The target is a DUF3788 family protein from Eubacteriales, possibly a single domain of it. Its site is mostly helical surface, bordered by loops, and the binder is an antibody Fv.

Target sequence: MSTDACQNVESAEENEVLRAWKLHMEQVKNQPENLNAELLWQVLCELQKIPFYTVKGIQFTYSIRGYEMFVDRKEKSITQATVLLSAQRVLEKQNQGIAITGPKKIGTFGASYLYPIFRQIGLISVE

Starting design: VH: QVQLVQSGAEVKKPGASVKVSCKASGYTFTQYDYNWVRQAPGQGLEWMGDINPKLGNTQYDKKFQGRVTMTRDTSISTAYMELSRLRSDDTAVYYCARMQGSWILGYDFDVWGQGTTVTVSS VL: DIQMTQSPSFLSASVGDRVTITCRASQGVRFNFAWYQQKPEKAPKRLIYAADLLDSGVPSRFSGSGSGTEFTLTISSLQPEDFATYYCQQSFSRPFTFGQGTKLEIK

The two are predicted to dock like this:
């Protein structure tokens, strides 16, 4: 069992994880089956407590404890499994030519919060 | 092919306004944000502001706040920049640019219009 | 506002030379950073995005490096078509400011 990924993540000003992620997104764009789930989780750990905004403009932040994401405006956590399923689904749909235009196109628990996060980290593209 | 085509050169007197258009083709206009950048003769690039074409919301550099208005018409895939109360130091080439990326990964301007020369002289 | 300072502002070099242009940000911008090339009477053209990713069609003699406050554009062996003005830009915080430019001319 791996250690809690967030225990080893440095501040958001440490660009190593985010740099690795941007290179990974270029590589996986047309090969969604190669998504690196461990790297995705490390990216999400880097972005804890950074403000994001829902489609309606409502500000939120999240924290990660163990393998769960806790959104500050939501009582129930989003499990790592749900986050990973959502990311895989987004990449697969986009590879099939289906645009992800909003949270409904993700369709998982917590999609209203995952949608803006995924846009900011490049999982959801405009192409 | 993906391109941005801007309206033609303009000559204006001080105090007038100018409105420059930027028409997108080869892709879905509302998928990207549009930025306006100007360049005075012999000078560098100066960012003026941007617009989100889906929502129509804008952000302007403080230097232009109150004089610049950025709009769009999604039915003809066109962004607009209007600069009012023109001064001679507004003489410049005005560019529109398509923005891609995100705040987390960085924005950049991947497609530029050809530029519109605006000359302000008495 | 984040100030972007390029150095040098002007560079004279010969075909075949290796050149380096630096850009310093007044605050950390991570890798939210791009390089643009502009030839006379032409629009700028994206050269490098995200600090070090080459745009498609950009020759491999161009490379970018850096993060945070200090960034470098390197041309390993100058070609005649590389004589142009180069601009850096940060995209970490609005306004998305450009450096003052580096004009690269034939020696």
């Amino acid at each position: 069992m791996s250690t809690d990924a967030c225990q080893n993540v440095e501040s958001a000003e440490e660009n190593e994880v985010l740099r690795a992620w941007k290179l990974h997104m270029e590589q996986v764009k047309n090969q969604p089956e190669n998504l690196n789930a461990e790297l995705l989780w490390q990216v999400l750990c880097e972005l804890q407590k950074i403000p994001f905004y829902t489609v309606k403009g409502i500000q939120f932040t999240y924290s990660i404890r163990g393998y769960e994401m806790f959104v500050d405006r939501k009582e129930k956590s989003i499990t790592q499994a749900t986050v990973l399923l959502s990311a895989q689904r987004v990449l697969e749909k986009q590879n099939q030519g289906i645009a992800i235009t909003g949270p409904k196109k993700i369709g998982t628990f917590g999609a209203s919060y995952l949608y803006p996060i995924f846009r900011q980290i490049g999982l959801i593209s405009v192409e | 092919q993906v391109q941005l085509v801007q309206s033609g050169a303009e000559v204006k007197k001080p105090g007038a306004s100018v409105k420059v258009s930027c028409k997108a083709s080869g892709y879905t206009f509302t998928q990207y944000d549009y930025n306006w950048v100007r360049q005075a003769p012999g000078q560098g690039l100066e960012w003026m502001g941007d617009i989100n074409p889906k929502l129509g919301n804008t952000q302007y550099d403080k230097k232009f706040q109150g004089r610049v208005t950025m709009t769009r018409d999604t039915s003809i895939s066109t962004a607009y920049m209007e600069l009012s109360r023109l001064r001679s130091d507004d003489t410049a080439v005005y560019y529109c640019a398509r923005m891609q990326g995100s705040w987390i990964l960085g924005y950049d301007f991947d497609v530029w219009g050809q530029g519109t020369t605006v000359t302000v002289s008495s | 506002d984040i100030q972007m300072t390029q150095s040098p502002s002007f560079l004279s070099a010969s075909v075949g030379d290796r050149v380096t242009i630096t850009c310093r940000a007044s605050q950390g911008v991570r890798f939210n950073f791009a390089w643009y090339q502009q030839k006379p009477e032409k629009a700028p053209k994206r050269l490098i995005y995200a600090a070090d990713l080459l745009d498609s069609g950009v020759p491999s003699r161009f490379s970018g490096s850096g993060s945070g406050t200090e960034f470098t554009l390197t041309i390993s062996s100058l070609q005649p078509e590389d004589f142009a003005t180069y601009y850096c830009q940060q995209s970490f915080s609005r306004p998305f400011t450009f450096g003052q430019g580096t004009k690269l001319e034939i020696k």

Antibody residues are labelled VH or VL and numbered sequentially along each chain. At the start, CDR-H3 lies against target Gln120 and a hydrophobic patch of Leu18, Trp21, Leu47, Ile50 and Ile121, while CDR-L1 and CDR-L2 cover target Asn15 to Lys22. All structures and effects on binding here are computed, not measured by experiment.

## Variant 1: VL R30Q and D52E

VL Arg30 rests against target Asn15, and VL Asp52 forms salt bridges with target Arg19 and Lys22. Relative to the starting design, the predicted effect of R30Q with D52E is to reduce binding. The variant cannot be placed reliably on the target. The longer glutamate may fit the salt bridges less well, but either mutation could be responsible.

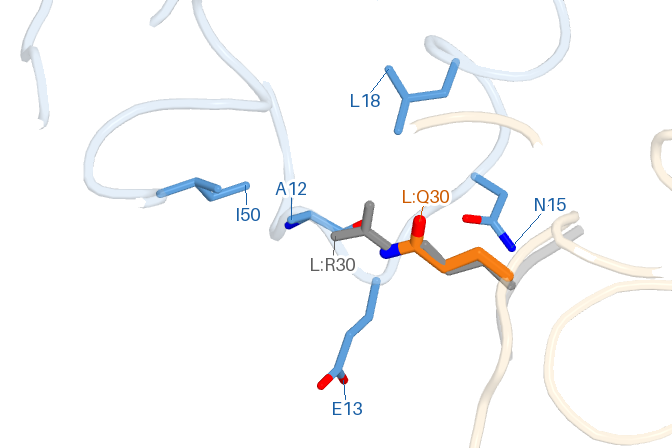
VL R30Q overlaid on the starting pose, with the old side chain gray, the new one orange, and target residues including Asn15 and Leu18 blue. Here and below, any dashes link polar atoms that lie close in one sampled model; the description keeps to bonds found in a majority of the models.

## Variant 2: VH Y32V and S102N

VH Tyr32 touches target Val126, and VH Ser102 sits against target Gln120, hydrogen bonding to its backbone. Of the starting design and this variant, the better predicted binder is the variant, which becomes the best design so far.

Both new residues keep their partners, though the hydrogen bond goes and the pose shifts. VH Trp103 gains contact with target Leu47 and a backbone-to-backbone hydrogen bond with Gln120. VH Ile104 moves from target Leu18 and Leu47 to Trp21, and VH Leu105 leaves target Ile121. This reseating of CDR-H3 may explain the gain, which cannot be assigned to either mutation alone.

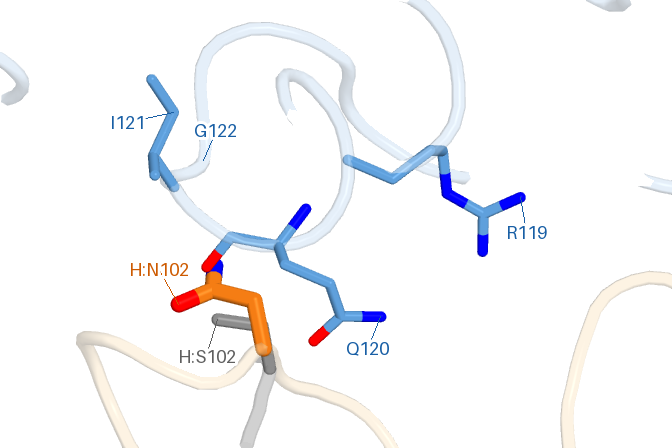
VH S102N beside target Arg119, Gln120, Ile121 and Gly122.

## Variant 3: VL F31S and L53E

VL Phe31 lies against target Arg19 and Lys22, and VL Leu53 against target Lys22 and Glu26. Carrying F31S and L53E, the binder is expected to attach far less firmly than the best design so far. No dependable pose emerges. Plausibly, serine covers too little of the long basic side chains, and glutamate is repelled by target Glu26.

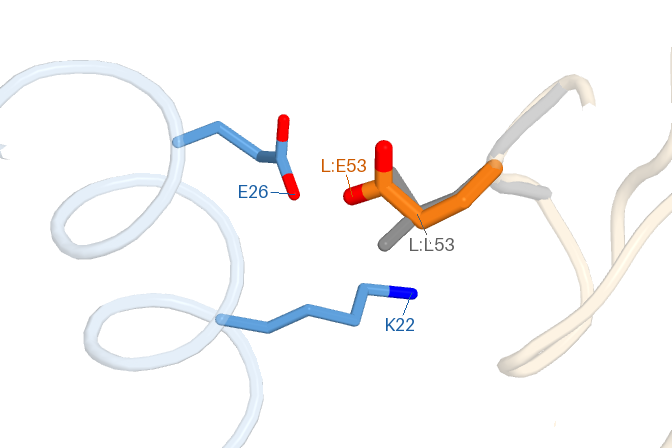
VL L53E overlaid on the earlier pose, with target Lys22 and Glu26.

## Variant 4: VH Q100V

VH Gln100, in CDR-H3, only grazes target Val126. When Q100V goes into the binder, predicted affinity rises, and the mutation is carried forward. Valine makes no lasting target contact, and VL Leu53 loses target Glu26, so the contacts do not explain the gain. A β-branched residue may help hold the loop in shape.

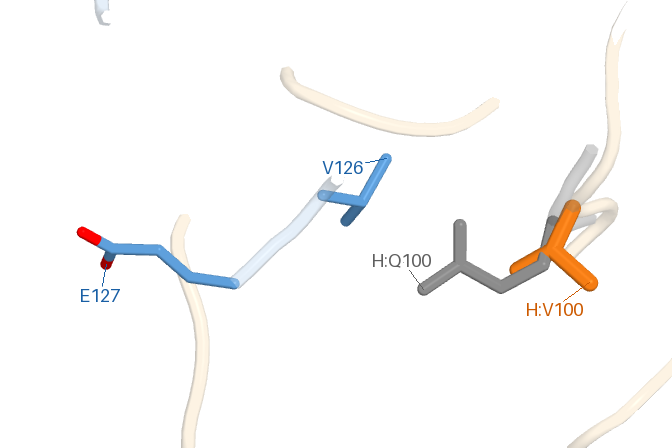
VH Q100V with target Val126 and Glu127.

## Variant 5: VH N102R

VH Asn102 sits against target Gln120. The N102R variant shows far poorer predicted binding than the best design so far. Its placement is uncertain, but arginine may be too long for this spot, and it could bring positive charge near target Arg119.

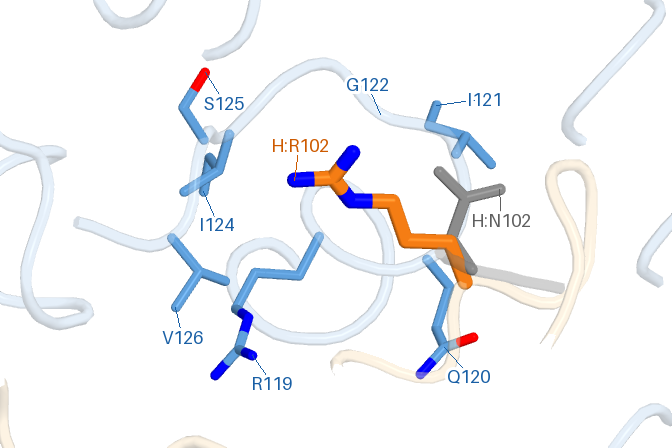
VH N102R with target residues including Arg119, Gln120 and Val126.

## Variant 6: VL F92E

VL Phe92, in CDR-L3, has no consistent contact with the target. What F92E does to computed binding is reduce it sharply. Glutamate does not engage the target either. Elsewhere, VH Arg98 gains a hydrogen bond to the backbone of target Glu127, and VL Phe31 loses the contact it now has with target Leu18. The effect seems indirect, perhaps because the ring supports neighbouring loops.

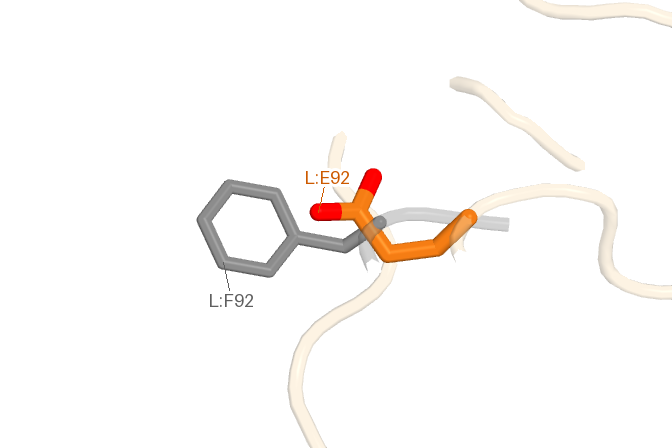
VL F92E, with no target residue near enough to be drawn.

## Variant 7: VL F31N

VL Phe31 spans target Leu18, Arg19 and Lys22. Between the best design so far and the F31N variant, the better modelled binder is the former. Asparagine only brushes target Lys22, which VH Ile104 now also touches. A small amide probably cannot replace the ring's broad contact with leucine and the aliphatic parts of arginine and lysine.

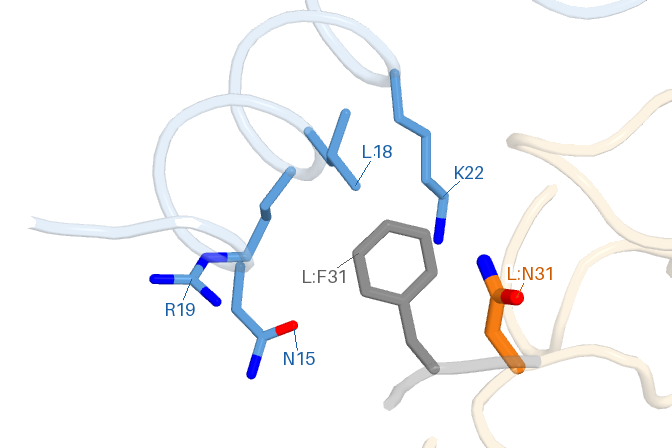
VL F31N with target Asn15, Leu18, Arg19 and Lys22.

## Variant 8: VL F31Y

This mutation adds a hydroxyl to the VL Phe31 ring, which covers target Leu18, Arg19 and Lys22. Carrying F31Y, the binder is predicted to attach much less firmly. There is no trustworthy pose to inspect. An aromatic ring alone appears insufficient, and the hydroxyl may be crowded or costly to bury.

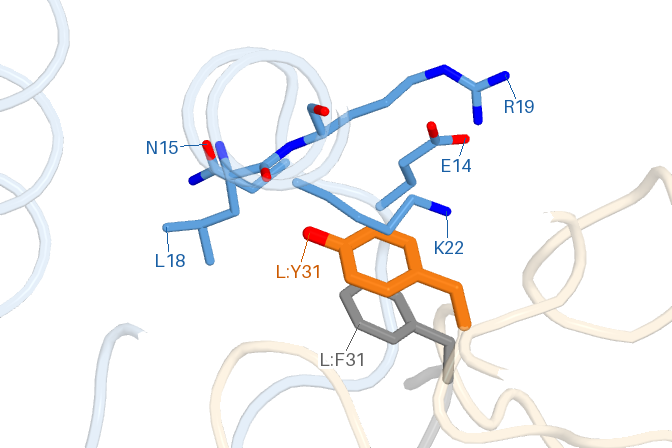
VL F31Y with target Glu14, Asn15, Leu18, Arg19 and Lys22.

## Variant 9: VH W103Y and VL F33L

VH Trp103 touches target Leu18, Leu47, Ile50 and Gln120, and its backbone hydrogen bonds to Gln120. VL Phe33, in CDR-L1, has no stable target contact. With W103Y and F33L in the binder, predicted affinity rises greatly, making this the best design so far.

VH Tyr103 gives up target Leu18 but keeps the other interactions. VL Leu33 makes no lasting contact, while framework residue VL Ser67 gains a hydrogen bond to target Arg19. The smaller ring may fit the patch better, or the leucine may resettle CDR-L1; the pair does not separate these possibilities.

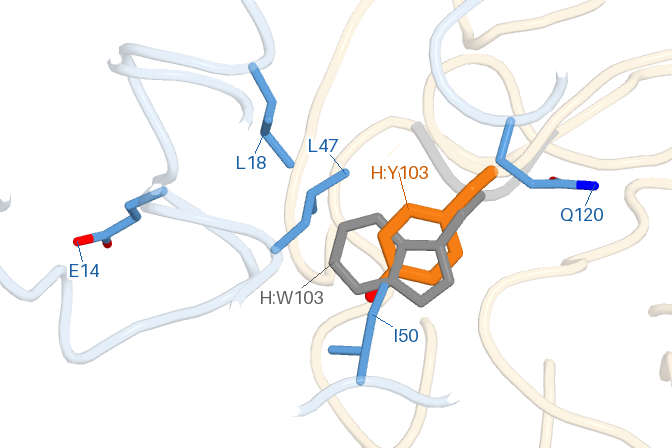
VH W103Y with target Glu14, Leu18, Leu47, Ile50 and Gln120.

## Variant 10: VL F92Y

VL Phe92 still has no persistent partner on the target. The F92Y variant shows essentially unchanged predicted binding and is not carried forward. Tyrosine finds no partner either. Taken with F92E, this suggests that the position has a structural role that either ring can fill.

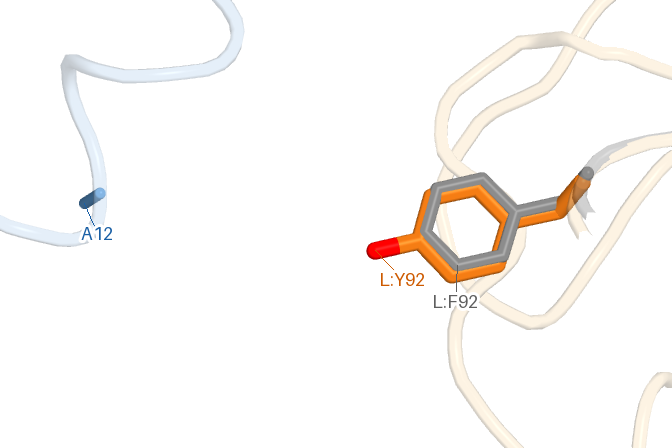
VL F92Y with target Ala12.

## Variant 11: VH L55W and VL R30H

VH Leu55, in CDR-H2, rests on target Lys56, and VL Arg30 now touches target Leu18. Relative to the best design so far, the computed effect of L55W with R30H is a large reduction in binding.

Tryptophan spreads over target Val55, Lys56 and Gly57 and hydrogen bonds to the Val55 backbone, while histidine meets target Asn15 instead of Leu18. The added contacts do not account for the result. Losing Leu18 or accommodating the bulky indole may outweigh them.

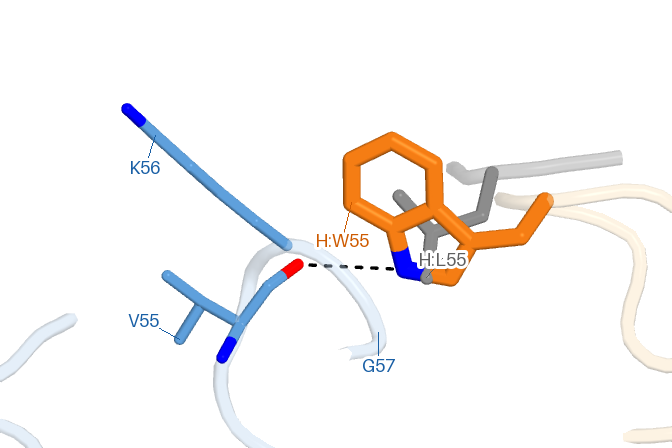
VH L55W with target Val55, Lys56 and Gly57.

## Variant 12: VH L55A and VL F31Y

VH Leu55 contacts target Lys56, and VL Phe31 covers target Leu18, Arg19 and Lys22. Of this variant and the best design so far, the latter is by far the better predicted binder. Alanine no longer holds onto the target, and tyrosine retains only Arg19. Lost nonpolar contact is a likely cause. F31Y was unfavorable alone in an earlier design, so the cost of L55A is unclear.

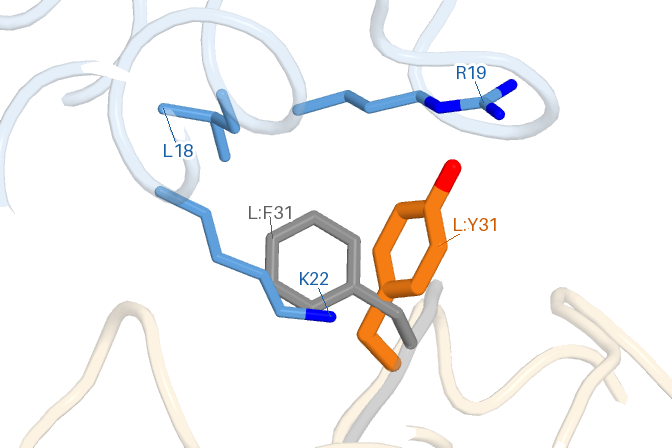
VL F31Y with target Leu18, Arg19 and Lys22.

## Variant 13: VH L55N and VL F31N

Asparagine replaces both VH Leu55, next to target Lys56, and VL Phe31, over target Leu18, Arg19 and Lys22. With this pair, the binder is expected to attach far less firmly. Its position on the target is unresolved. Two small polar groups probably cover these surfaces poorly, in keeping with F31N alone.

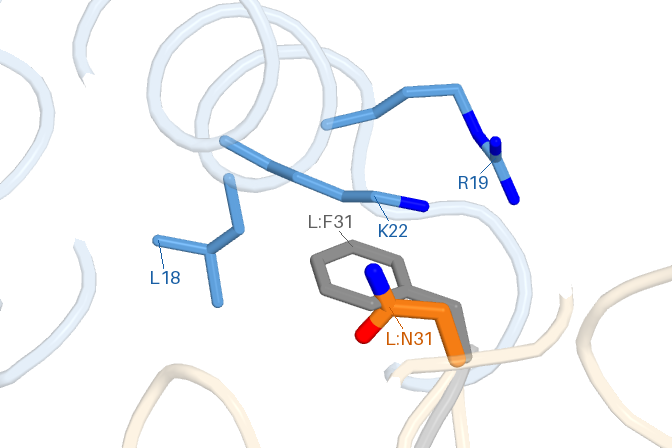
VL F31N overlaid on the earlier pose, with target Leu18, Arg19 and Lys22.

## Variant 14: VH N102H and Y103L

VH Asn102 touches target Gln120. VH Tyr103 contacts target Leu47, Ile50 and Gln120, with hydrogen bonds from its backbone to Gln120. When N102H and Y103L go in, modelled affinity falls steeply.

Histidine keeps target Gln120, hydrogen bonds to its backbone and reaches Gly122. Leucine preserves the backbone hydrogen bonds but loses target Ile50. Target Arg19 trades its bond with VL Ser67 for a salt bridge with VL Asp52. Poorer filling of the hydrophobic patch is a plausible cause, though histidine may contribute.

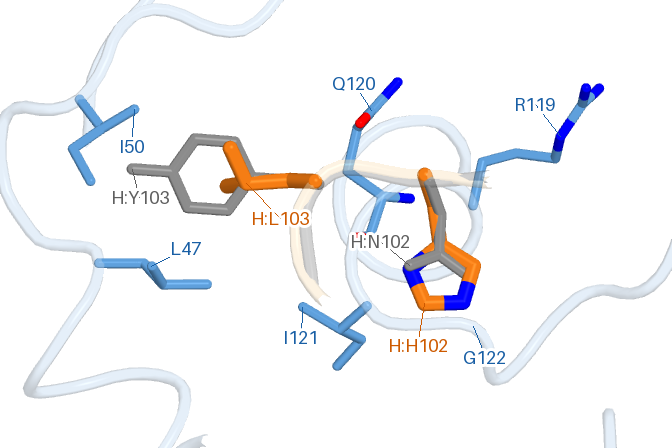
VH Y103L and N102H with target residues including Leu47, Ile50, Gln120 and Gly122.

## Variant 15: VH Y107D and VL F92L

VH Tyr107, in CDR-H3, hydrogen bonds to target Gln120, while VL Phe92 has no regular target contact. The variant shows much poorer computed binding than the best design so far.

Neither new residue engages the target. VL Arg30 loses target Leu18, target Arg19 again switches from VL Ser67 to VL Asp52, and the VH Gln31 backbone gains a hydrogen bond to target Arg119. Aspartate is probably too short to reach Gln120, and removing the VL ring may add to the loss.

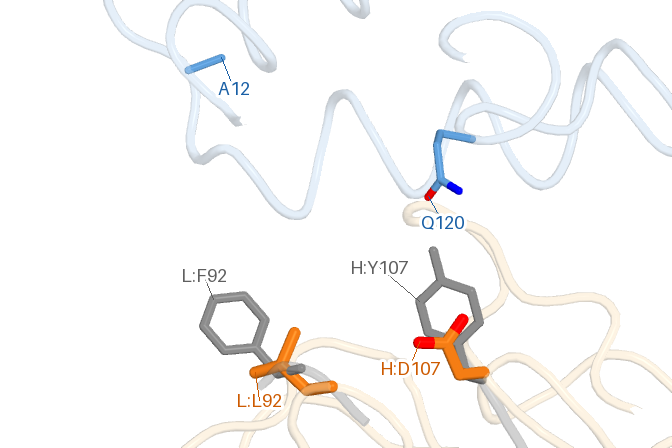
VH Y107D and VL F92L with target Ala12 and Gln120.

## The best design

Variant 9 ranks best overall, with far better predicted binding than the start and a confidently modelled interface. It carries VH Y32V, Q100V, S102N and W103Y, plus VL F33L.

Final design: VH: QVQLVQSGAEVKKPGASVKVSCKASGYTFTQVDYNWVRQAPGQGLEWMGDINPKLGNTQYDKKFQGRVTMTRDTSISTAYMELSRLRSDDTAVYYCARMVGNYILGYDFDVWGQGTTVTVSS VL: DIQMTQSPSFLSASVGDRVTITCRASQGVRFNLAWYQQKPEKAPKRLIYAADLLDSGVPSRFSGSGSGTEFTLTISSLQPEDFATYYCQQSFSRPFTFGQGTKLEIK

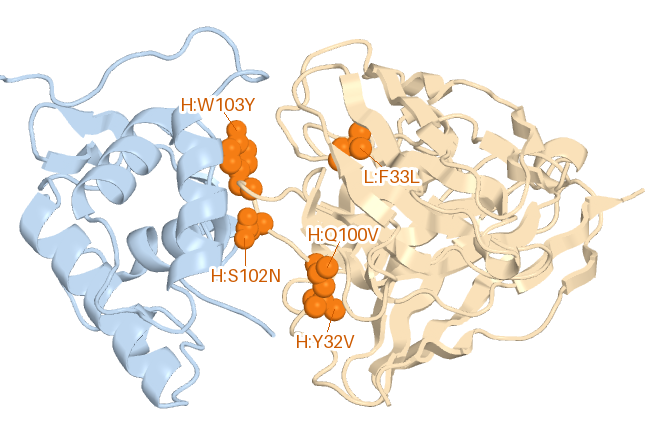
The final complex, with the target pale blue, the binder pale orange, and side chains that differ from the start as orange spheres.

## What this target wants

The predictions favor a CDR-H3 seated on target Gln120, with hydrogen bonds from VH Tyr107 and the backbones of VH Tyr103 and Ile104. The Tyr103 ring covers target Leu47 and Ile50, while Ile104 meets target Trp21 and Ile121. Valine is preferred to glutamine at VH 100, and compact asparagine to arginine at VH 102.

Across target Leu18, Arg19 and Lys22, they favor the nonpolar ring of VL Phe31, flanked by VL Arg30 and Leu53, with VL Asp52 pairing with the lysine's charge. VH Leu55 covers target Lys56. Support for these last four binder residues comes only from paired mutations.

The predictions argue against asparagine or even tyrosine at VL 31, and against glutamate at VL 92, where phenylalanine and tyrosine both serve. Less directly, they discourage removing the rings at VH 103 and 107. Extra contacts do not guarantee better predicted binding, and residues with little or no target contact can still change it.